Side-chain edits to a minibinder for a Bacteroidales RyR domain-containing protein

The starting design is a 67-residue minibinder that is modelled to lay its first strand alongside the target's C-terminal strand, while its two helices and third strand cover the neighbouring helical surface. The target is a RyR domain-containing protein from Bacteroidales, possibly a single domain of it. All structures and binding outcomes described here are computed, and none is measured.

Target sequence: MKNIDLSKLMLPLELEELKELMAEEVHDTWAASRISEGWRYGTERNDQFKTHPCLVSYNELPEYEKEYDRRTALNTLRLIMDCGFEIKKIR

Starting design: GEQVFVIRDPGNNSDQRDRLLDKLADAAKDSPNDASVFLFEEILEALKEEGKKSDDGLFVFEIRFRS

Modelled complex:
């Protein structure tokens, strides 16, 4: 008999789309903040020279970096819904 | 095109909004990375600036994405 943890079920398609959009926004906001502080792309992170390999577009990130952002977005969506709010795509 | 999502408070319950704000503030404080902080701050700003009532009188706010 399989035990199913309902908290791990996939979101409806509309919320999966929202999760992806939020993950991209999280990345873009972080990147913009780093760039405003003088950081730039570099193949390795270097705090002295302010380089970071993730200062690329969201679509250029490795999947494991995208998944980190997606988890952040998912946790935020769960907090919103746990507080009794409804989320709906309207456009 | 632009994608728009609406977050609705169907009960118009200020306790639920306050609870959400508290939970978001706690999550931002305890977050281990800067990306989480940016997302929580964006949601907090949306909650503070303006909701608009829908035609049924519920408090709502919109999150817009360009894609």
């Amino acid at each position: 008999m399989k035990n199913i943890d309902l908290s791990k079920l996939m979101l409806p398609l509309e919320l999966e789309e929202l999760k992806e959009l939020m993950a991209e926004e999280v990345h873009d906001t972080w990147a913009a903040s780093r760039i405003s502080e003088g950081w730039r792309y570099g193949t390795e992170r270097n705090d002295q020279f302010k380089t970071h390999p993730c200062l690329v577009s969201y679509n250029e990130l490795p999947e494991y970096e995208k998944e980190y952002d997606r988890r952040t977005a998912l946790n935020t969506l769960r907090l919103i819904m746990d507080c009794g709010f409804e989320i709906k795509k309207i456009r | 095109g632009e994608q728009v999502f609406v977050i609705r408070d169907p009960g118009n319950n200020s306790d639920q909004r306050d609870r959400l704000l508290d939970k978001l503030a706690d999550a931002a404080k305890d977050s281990p990375n800067d990306a989480s902080v940016f997302l929580f701050e964006e949601i907090l700003e949306a909650l503070k600036e303006e909701g608009k009532k829908s035609d049924d009188g519920l408090f709502v706010f919109e999150i817009r994405f360009r894609s």

Binder Val4, Val6 and Arg8 form backbone hydrogen bonds with the target strand between Glu86 and Arg91. Each candidate edits the binder's parent sequence, meaning the best design so far, and is compared with it.

The first candidate has aspartate in place of Gln3, which touches target Leu21 and hydrogen-bonds to target Lys89, and leucine in place of Arg17, which rests on target Phe85. Together, the edits are predicted to preserve binding, and neither is kept. Both new side chains retain the packing. Asp3 forms a salt bridge with target Lys89 but also approaches target Glu17, so attraction and repulsion may cancel.

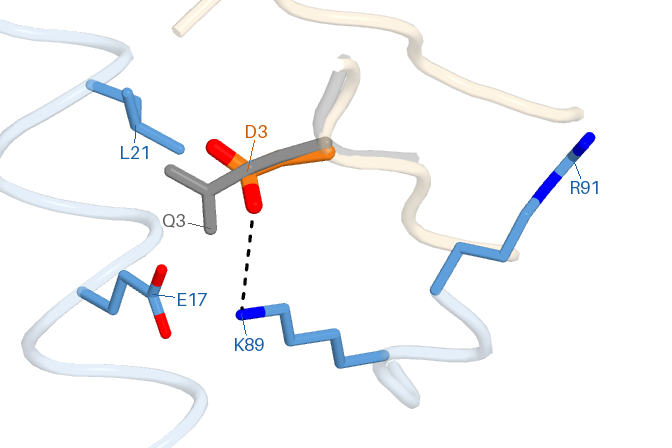
Aspartate in place of Gln3 near target Glu17, Leu21, Lys89 and Arg91, with the old side chain gray, the new one orange and target residues blue. Here and below, any dashes link polar atoms that lie close in one sampled model; the description keeps to bonds found in a majority of the models.

Next comes histidine in place of Val4, which pairs with and packs against target Ile90 and Arg91. Following this edit, the binder is expected to bind more weakly, and valine stays. The complex can no longer be modelled with confidence. Valine's small, branched side chain favors strand geometry, which histidine may support less well.

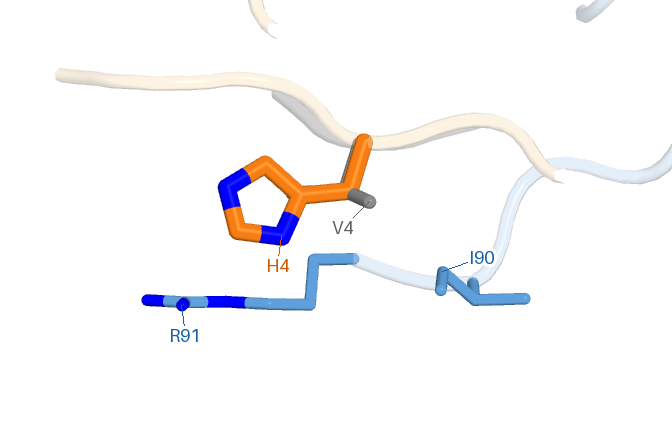
Histidine in place of Val4, beside target Ile90 and Arg91.

Another candidate has lysine in place of Phe5, which lies against target Leu18, Leu21 and Lys89, and glutamate in place of Lys23, which contacts target Leu79 and Cys83. Per the model, the pair impairs recognition of the target, so it is dropped. No reliable placement emerges. A charge among the target's leucines is plausibly costly, but the two edits cannot be separated.

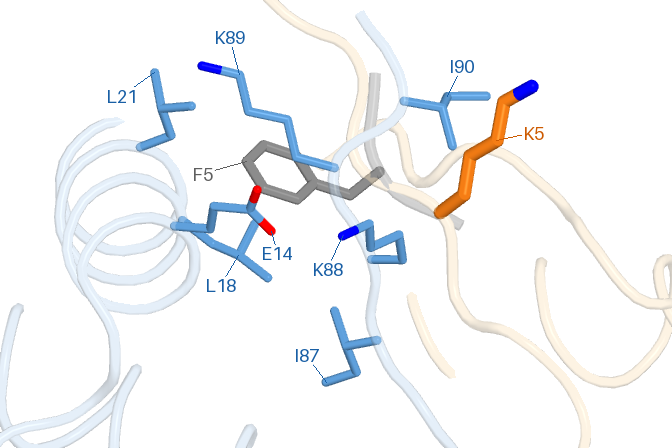
Lysine in place of Phe5, laid onto the earlier design's pose, near target Leu18, Leu21, Ile87 and Lys89.

On the third strand, tyrosine is tried in place of Phe65, which covers target Leu18, Leu21 and Met22. Relative to the parent sequence, the predicted association is about the same, and the edit is not adopted. Tyr65 keeps only the Leu21 contact, and binder Gln3 loses its hydrogen bond to target Lys89. The contacts do not explain why these losses cost so little.

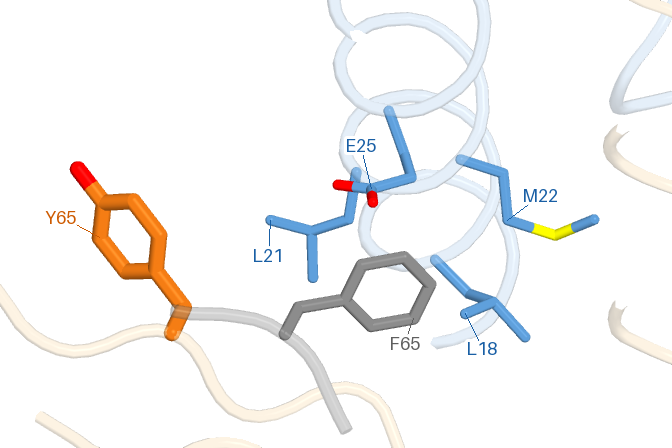
Tyrosine in place of Phe65, near target Leu18, Leu21, Met22 and Glu25.

The same strand then takes alanine in place of Glu62, which only grazes target Ile90. Engineered into the parent sequence, this edit loosens predicted binding and is discarded. The binder's position becomes uncertain. So faint a contact hardly accounts for this, and the glutamate may instead support the binder's own sheet.

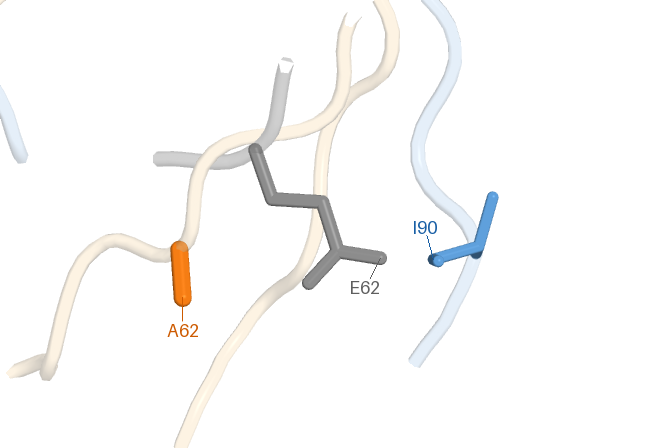
Alanine in place of Glu62, laid onto the earlier design's pose, beside target Ile90.

Near the N-terminus, arginine goes in place of Glu2, which sits just within reach of target Arg91. With this edit, the binder is computed to bind more weakly, so glutamate remains. There is no dependable structure to inspect, but a likely cause is the loss of a negative charge beside the target's arginine, compounded by adding a positive one.

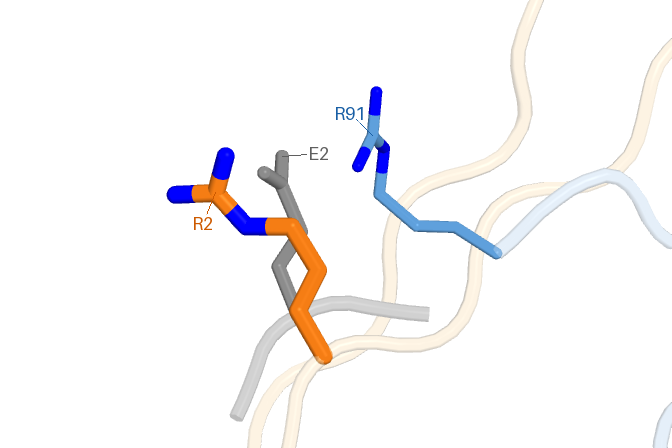
Arginine in place of Glu2, near target Arg91.

A candidate spanning both helices has leucine in place of Ala27, which brushes target Leu79, and proline in place of Ala35, which packs against target Val26. Per the model, recognition is probably left intact, and the parent sequence stands. Leu27 finds no consistent partner, and Pro35 only skims target Val26. The extra hydrophobic bulk apparently adds little to the interface.

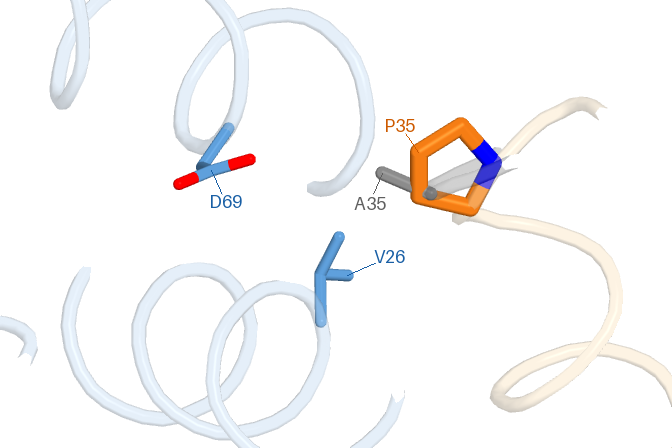
Proline in place of Ala35, near target Val26 and Asp69.

The next pairing is leucine in place of Pro10, a loop residue against target Glu86, and lysine in place of Glu42, which lies close to the like-charged target Glu25. Relative to the parent sequence, these edits strengthen the predicted association, and both are carried forward. Leu10 forms a backbone hydrogen bond with target Gly84 and packs along target Gly84, Phe85 and Glu86. Unlike proline, leucine has an amide hydrogen to donate, which may extend the strand pairing. Lys42 replaces a repulsion with a salt bridge to target Glu25. Binder Phe5, Leu24 and Phe61 also gain contacts, with target Ile87, Leu79 and Phe85 respectively. Either edit, or both, could account for the gain.

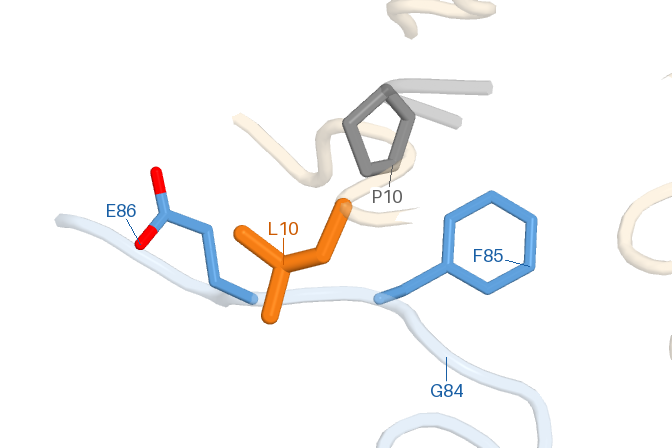
Leucine in place of Pro10, alongside target Gly84, Phe85 and Glu86.

Tyrosine in place of Val4, the partner of target Ile90 and Arg91, is then combined with isoleucine in place of Glu62, at the margin of target Ile90. Engineered into the parent sequence, the pair greatly loosens predicted binding and is set aside. No trustworthy arrangement of the chains results. Both positions have already proved sensitive alone, so either edit could be responsible.

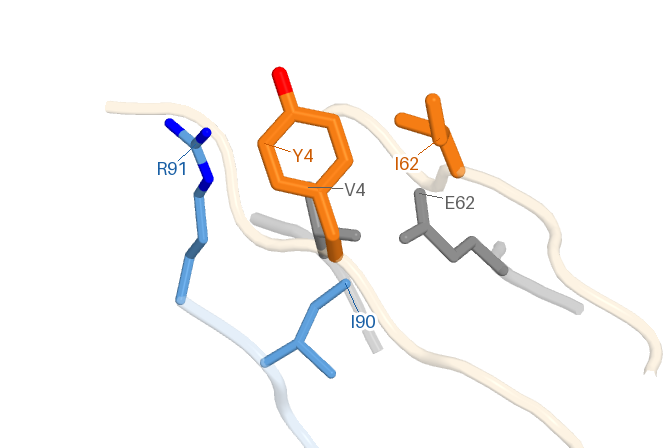
Tyrosine in place of Val4 and isoleucine in place of Glu62, near target Ile90 and Arg91.

A single edit puts phenylalanine in place of Val4, again opposite target Ile90 and Arg91. Following it, the binder is expected to bind far more weakly, and valine is retained. The docking is again unresolved. Since phenylalanine is nonpolar, hydrophobicity alone seems insufficient here, and valine's compact shape probably matters.

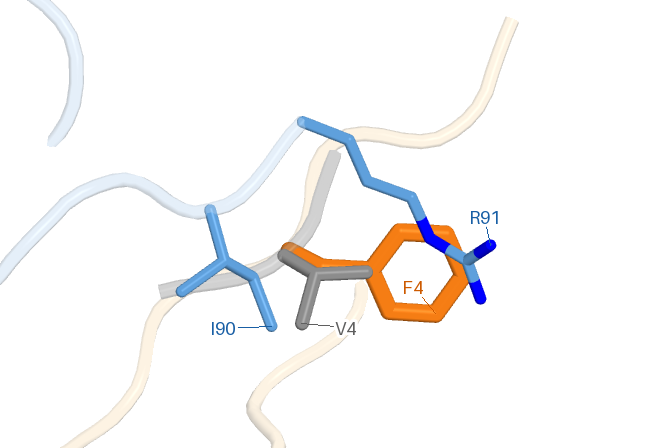
Phenylalanine in place of Val4, beside target Ile90 and Arg91.

Asparagine in place of Val4, at the same strand contact, comes with leucine in place of Phe38, which rests on target Thr29. Per the model, these edits severely impair recognition, and neither is kept. The complex has no well-defined geometry. Asparagine is small but polar and a poor strand former, consistent with a need for valine's branched hydrocarbon, although Leu38 may contribute too.

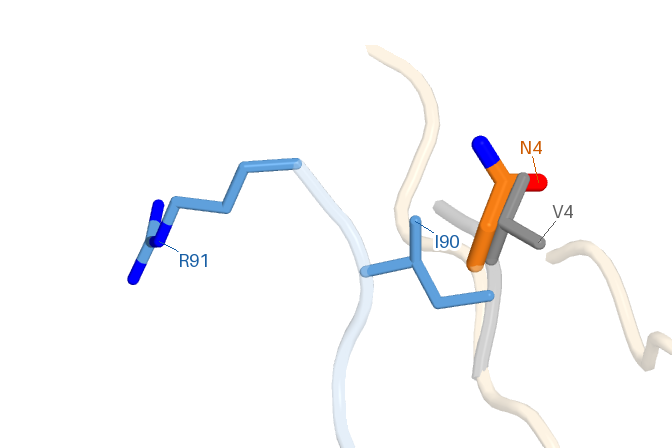
Asparagine in place of Val4, beside target Ile90 and Arg91.

Threonine is then tried in place of Phe5, whose ring now touches target Leu18, Leu21, Ile87 and Lys89. Relative to the parent sequence, the predicted association is much weaker, so phenylalanine stays. The binder cannot be placed reliably. Threonine suits strands well, which suggests that what it lacks, as lysine does, is a broad nonpolar surface to fill this site.

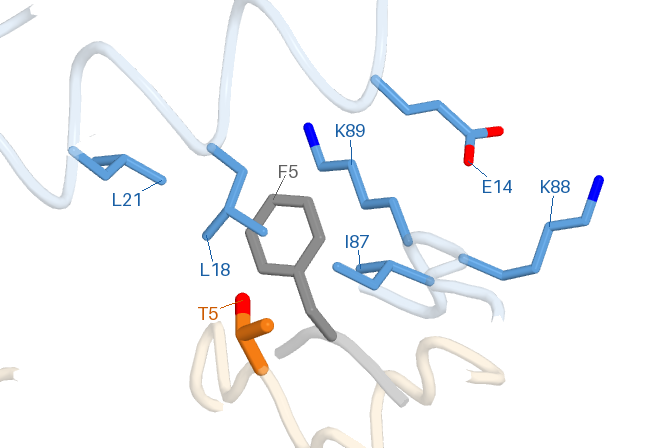
Threonine in place of Phe5, laid onto the earlier design's pose, near target Leu18, Leu21, Ile87 and Lys89.

Another pair is valine in place of Glu2, now salt-bridged to target Arg91, and leucine in place of Phe61, which contacts target Phe85. Engineered into the parent sequence, the edits sharply loosen predicted binding and are rejected. No firm binding mode is found. Valine, like arginine, removes the negative charge, but losing the aromatic ring at position 61 may matter as well.

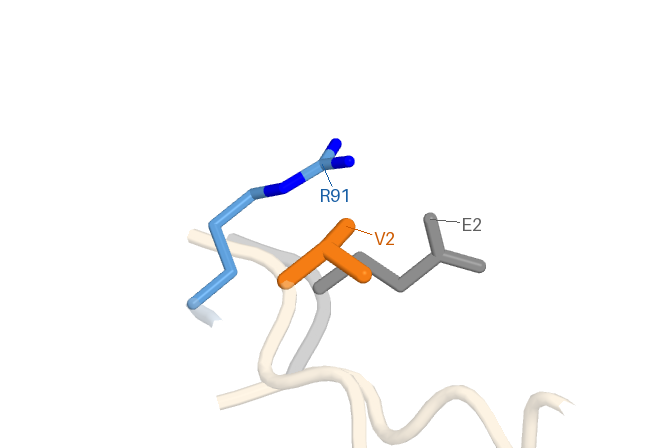
Valine in place of Glu2, near target Arg91.

Along the first strand, one candidate has leucine in place of Val6, which pairs with target Lys88 and packs on target Ile90, and serine in place of Asp9, which touches target Phe85. Following these edits, the binder is predicted to bind more strongly, and both join the parent sequence. The new residues keep the same partners, while binder Glu2 loses its salt bridge, so the contacts offer no clear explanation. Leucine may cover target Ile90 more fully, or an uncharged serine may sit more comfortably beside target Phe85.

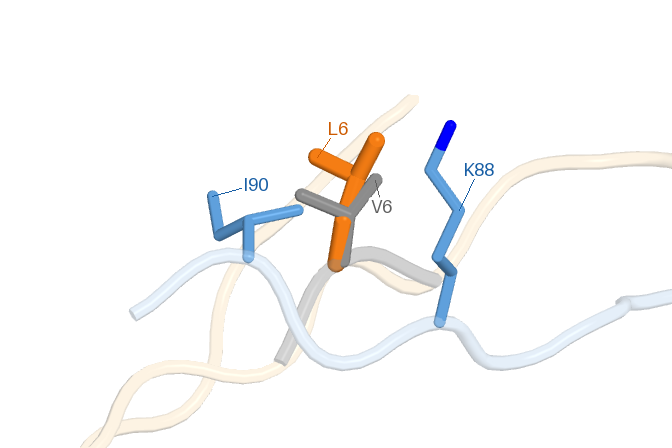
Leucine in place of Val6, beside target Lys88 and Ile90.

In the second helix, tyrosine goes in place of Phe40, which packs against target Thr76. Per the model, this edit enhances recognition, and it is carried forward. Tyr40 keeps the same contact, with no new hydrogen bond to the target. Its hydroxyl may suit the partly polar surroundings of a threonine, though the contacts do not establish this.

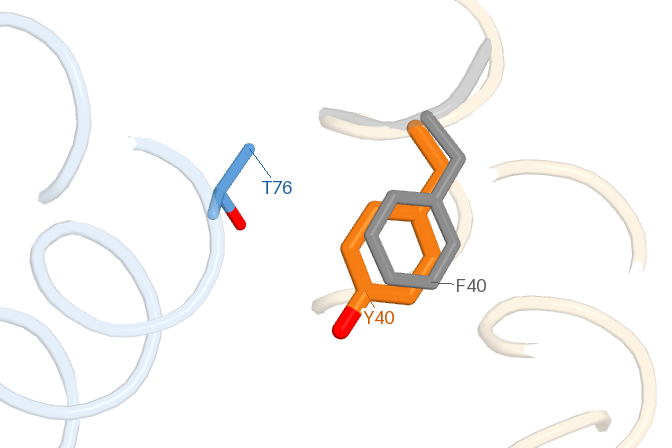
Tyrosine in place of Phe40, against target Thr76.

The same helix takes glycine in place of Ala35, which now rests on target Trp30. Relative to the parent sequence, the edit strengthens the predicted association and is adopted. Gly35 only lightly touches target Val26, Thr29 and Trp30, while binder Asp34 gains a hydrogen bond to target Ser33. Removing the methyl group may let this end of the helix settle differently, an adjustment that alanine and proline may not allow.

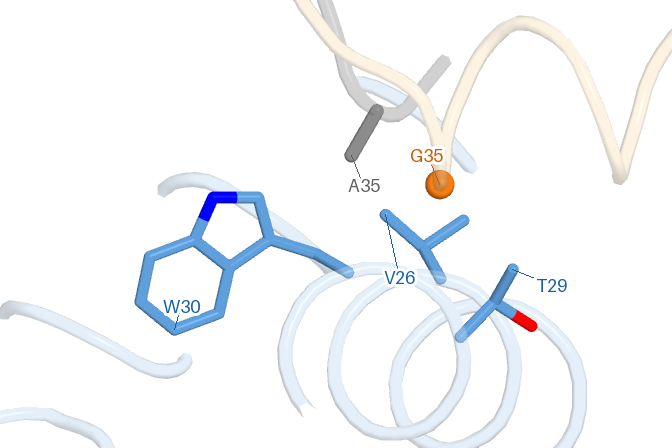
Glycine in place of Ala35, near target Val26, Thr29 and Trp30.

A further candidate has histidine in place of Gln3, still against target Leu21 and Lys89, and arginine in place of Ser67, which scarcely reaches target Leu21. Engineered into the parent sequence, the pair leaves predicted binding about the same and is not retained. His3 hydrogen-bonds to target Glu17 and Lys89, while Arg67 packs on target Leu21 and forms a salt bridge with target Glu24. Such peripheral polar bonds may gain little over bonding to water.

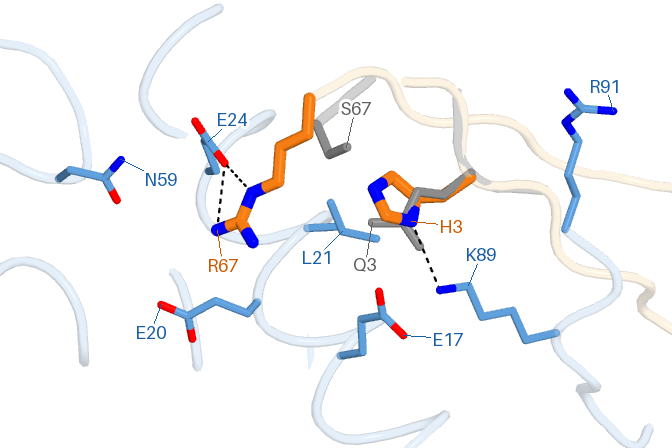
Histidine in place of Gln3 and arginine in place of Ser67, near target Glu17, Leu21, Glu24 and Lys89.

Alanine is also tried in place of Ser67, at the fringe of target Leu21. Following this edit, the binder is expected to bind about as strongly as before, and serine remains. Ala67 makes no lasting contact. With serine, arginine and alanine faring alike, the C-terminal side chain appears to contribute little.

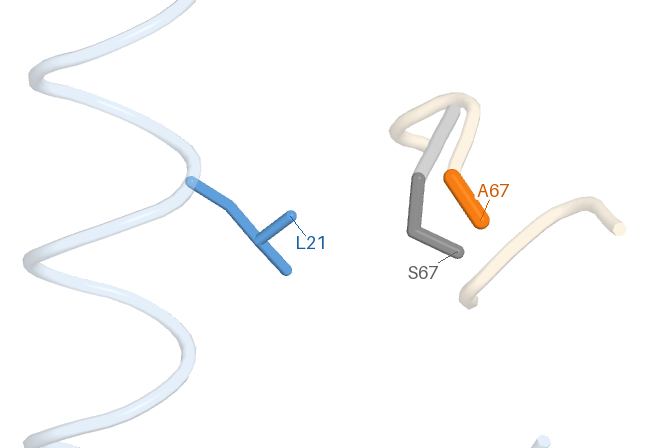
Alanine in place of Ser67, near target Leu21.

The best design overall carries leucine in place of Val6, serine in place of Asp9, leucine in place of Pro10, glycine in place of Ala35, tyrosine in place of Phe40 and lysine in place of Glu42. It is predicted to bind far better than the starting design, with a confidently modelled interface in which binder Glu2 again forms its salt bridge with target Arg91.

Final design: GEQVFLIRSLGNNSDQRDRLLDKLADAAKDSPNDGSVFLYEKILEALKEEGKKSDDGLFVFEIRFRS

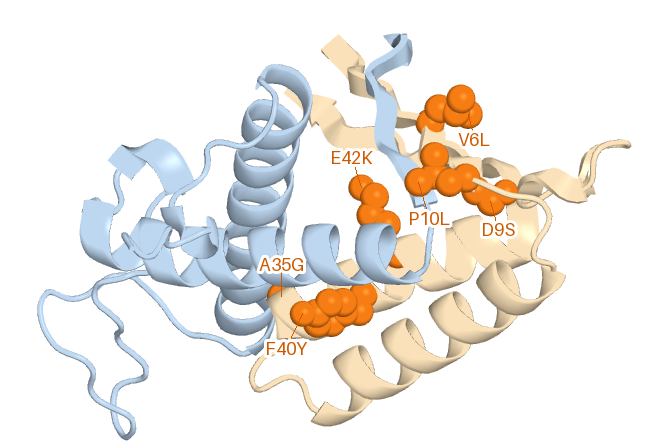
The whole final complex, with the target pale blue, the binder pale orange and side chains that differ from the start as orange spheres.

For this target, the predictions favor a binder strand paired along target Gly84 to Arg91. On that strand they favor an acid at position 2, a compact, branched valine at 4 and a broad hydrophobic ring at 5, facing target Leu18, Leu21 and Ile87. Leucines at 6 and 10 and serine at 9 are also favored, though each was tested only with another edit. In the binder's second helix, the preferred residues are glycine at 35, tyrosine at 40 against target Thr76 and, with the same caveat about pairing, lysine at 42 opposite target Glu25. Binder positions 3 and 67 appear tolerant, and extra polar bonds there bring no evident benefit. The predictions argue against aromatic or polar replacements for binder Val4, small or charged residues in place of Phe5, and removal of either Glu2 or Glu62, however marginal their starting contacts look.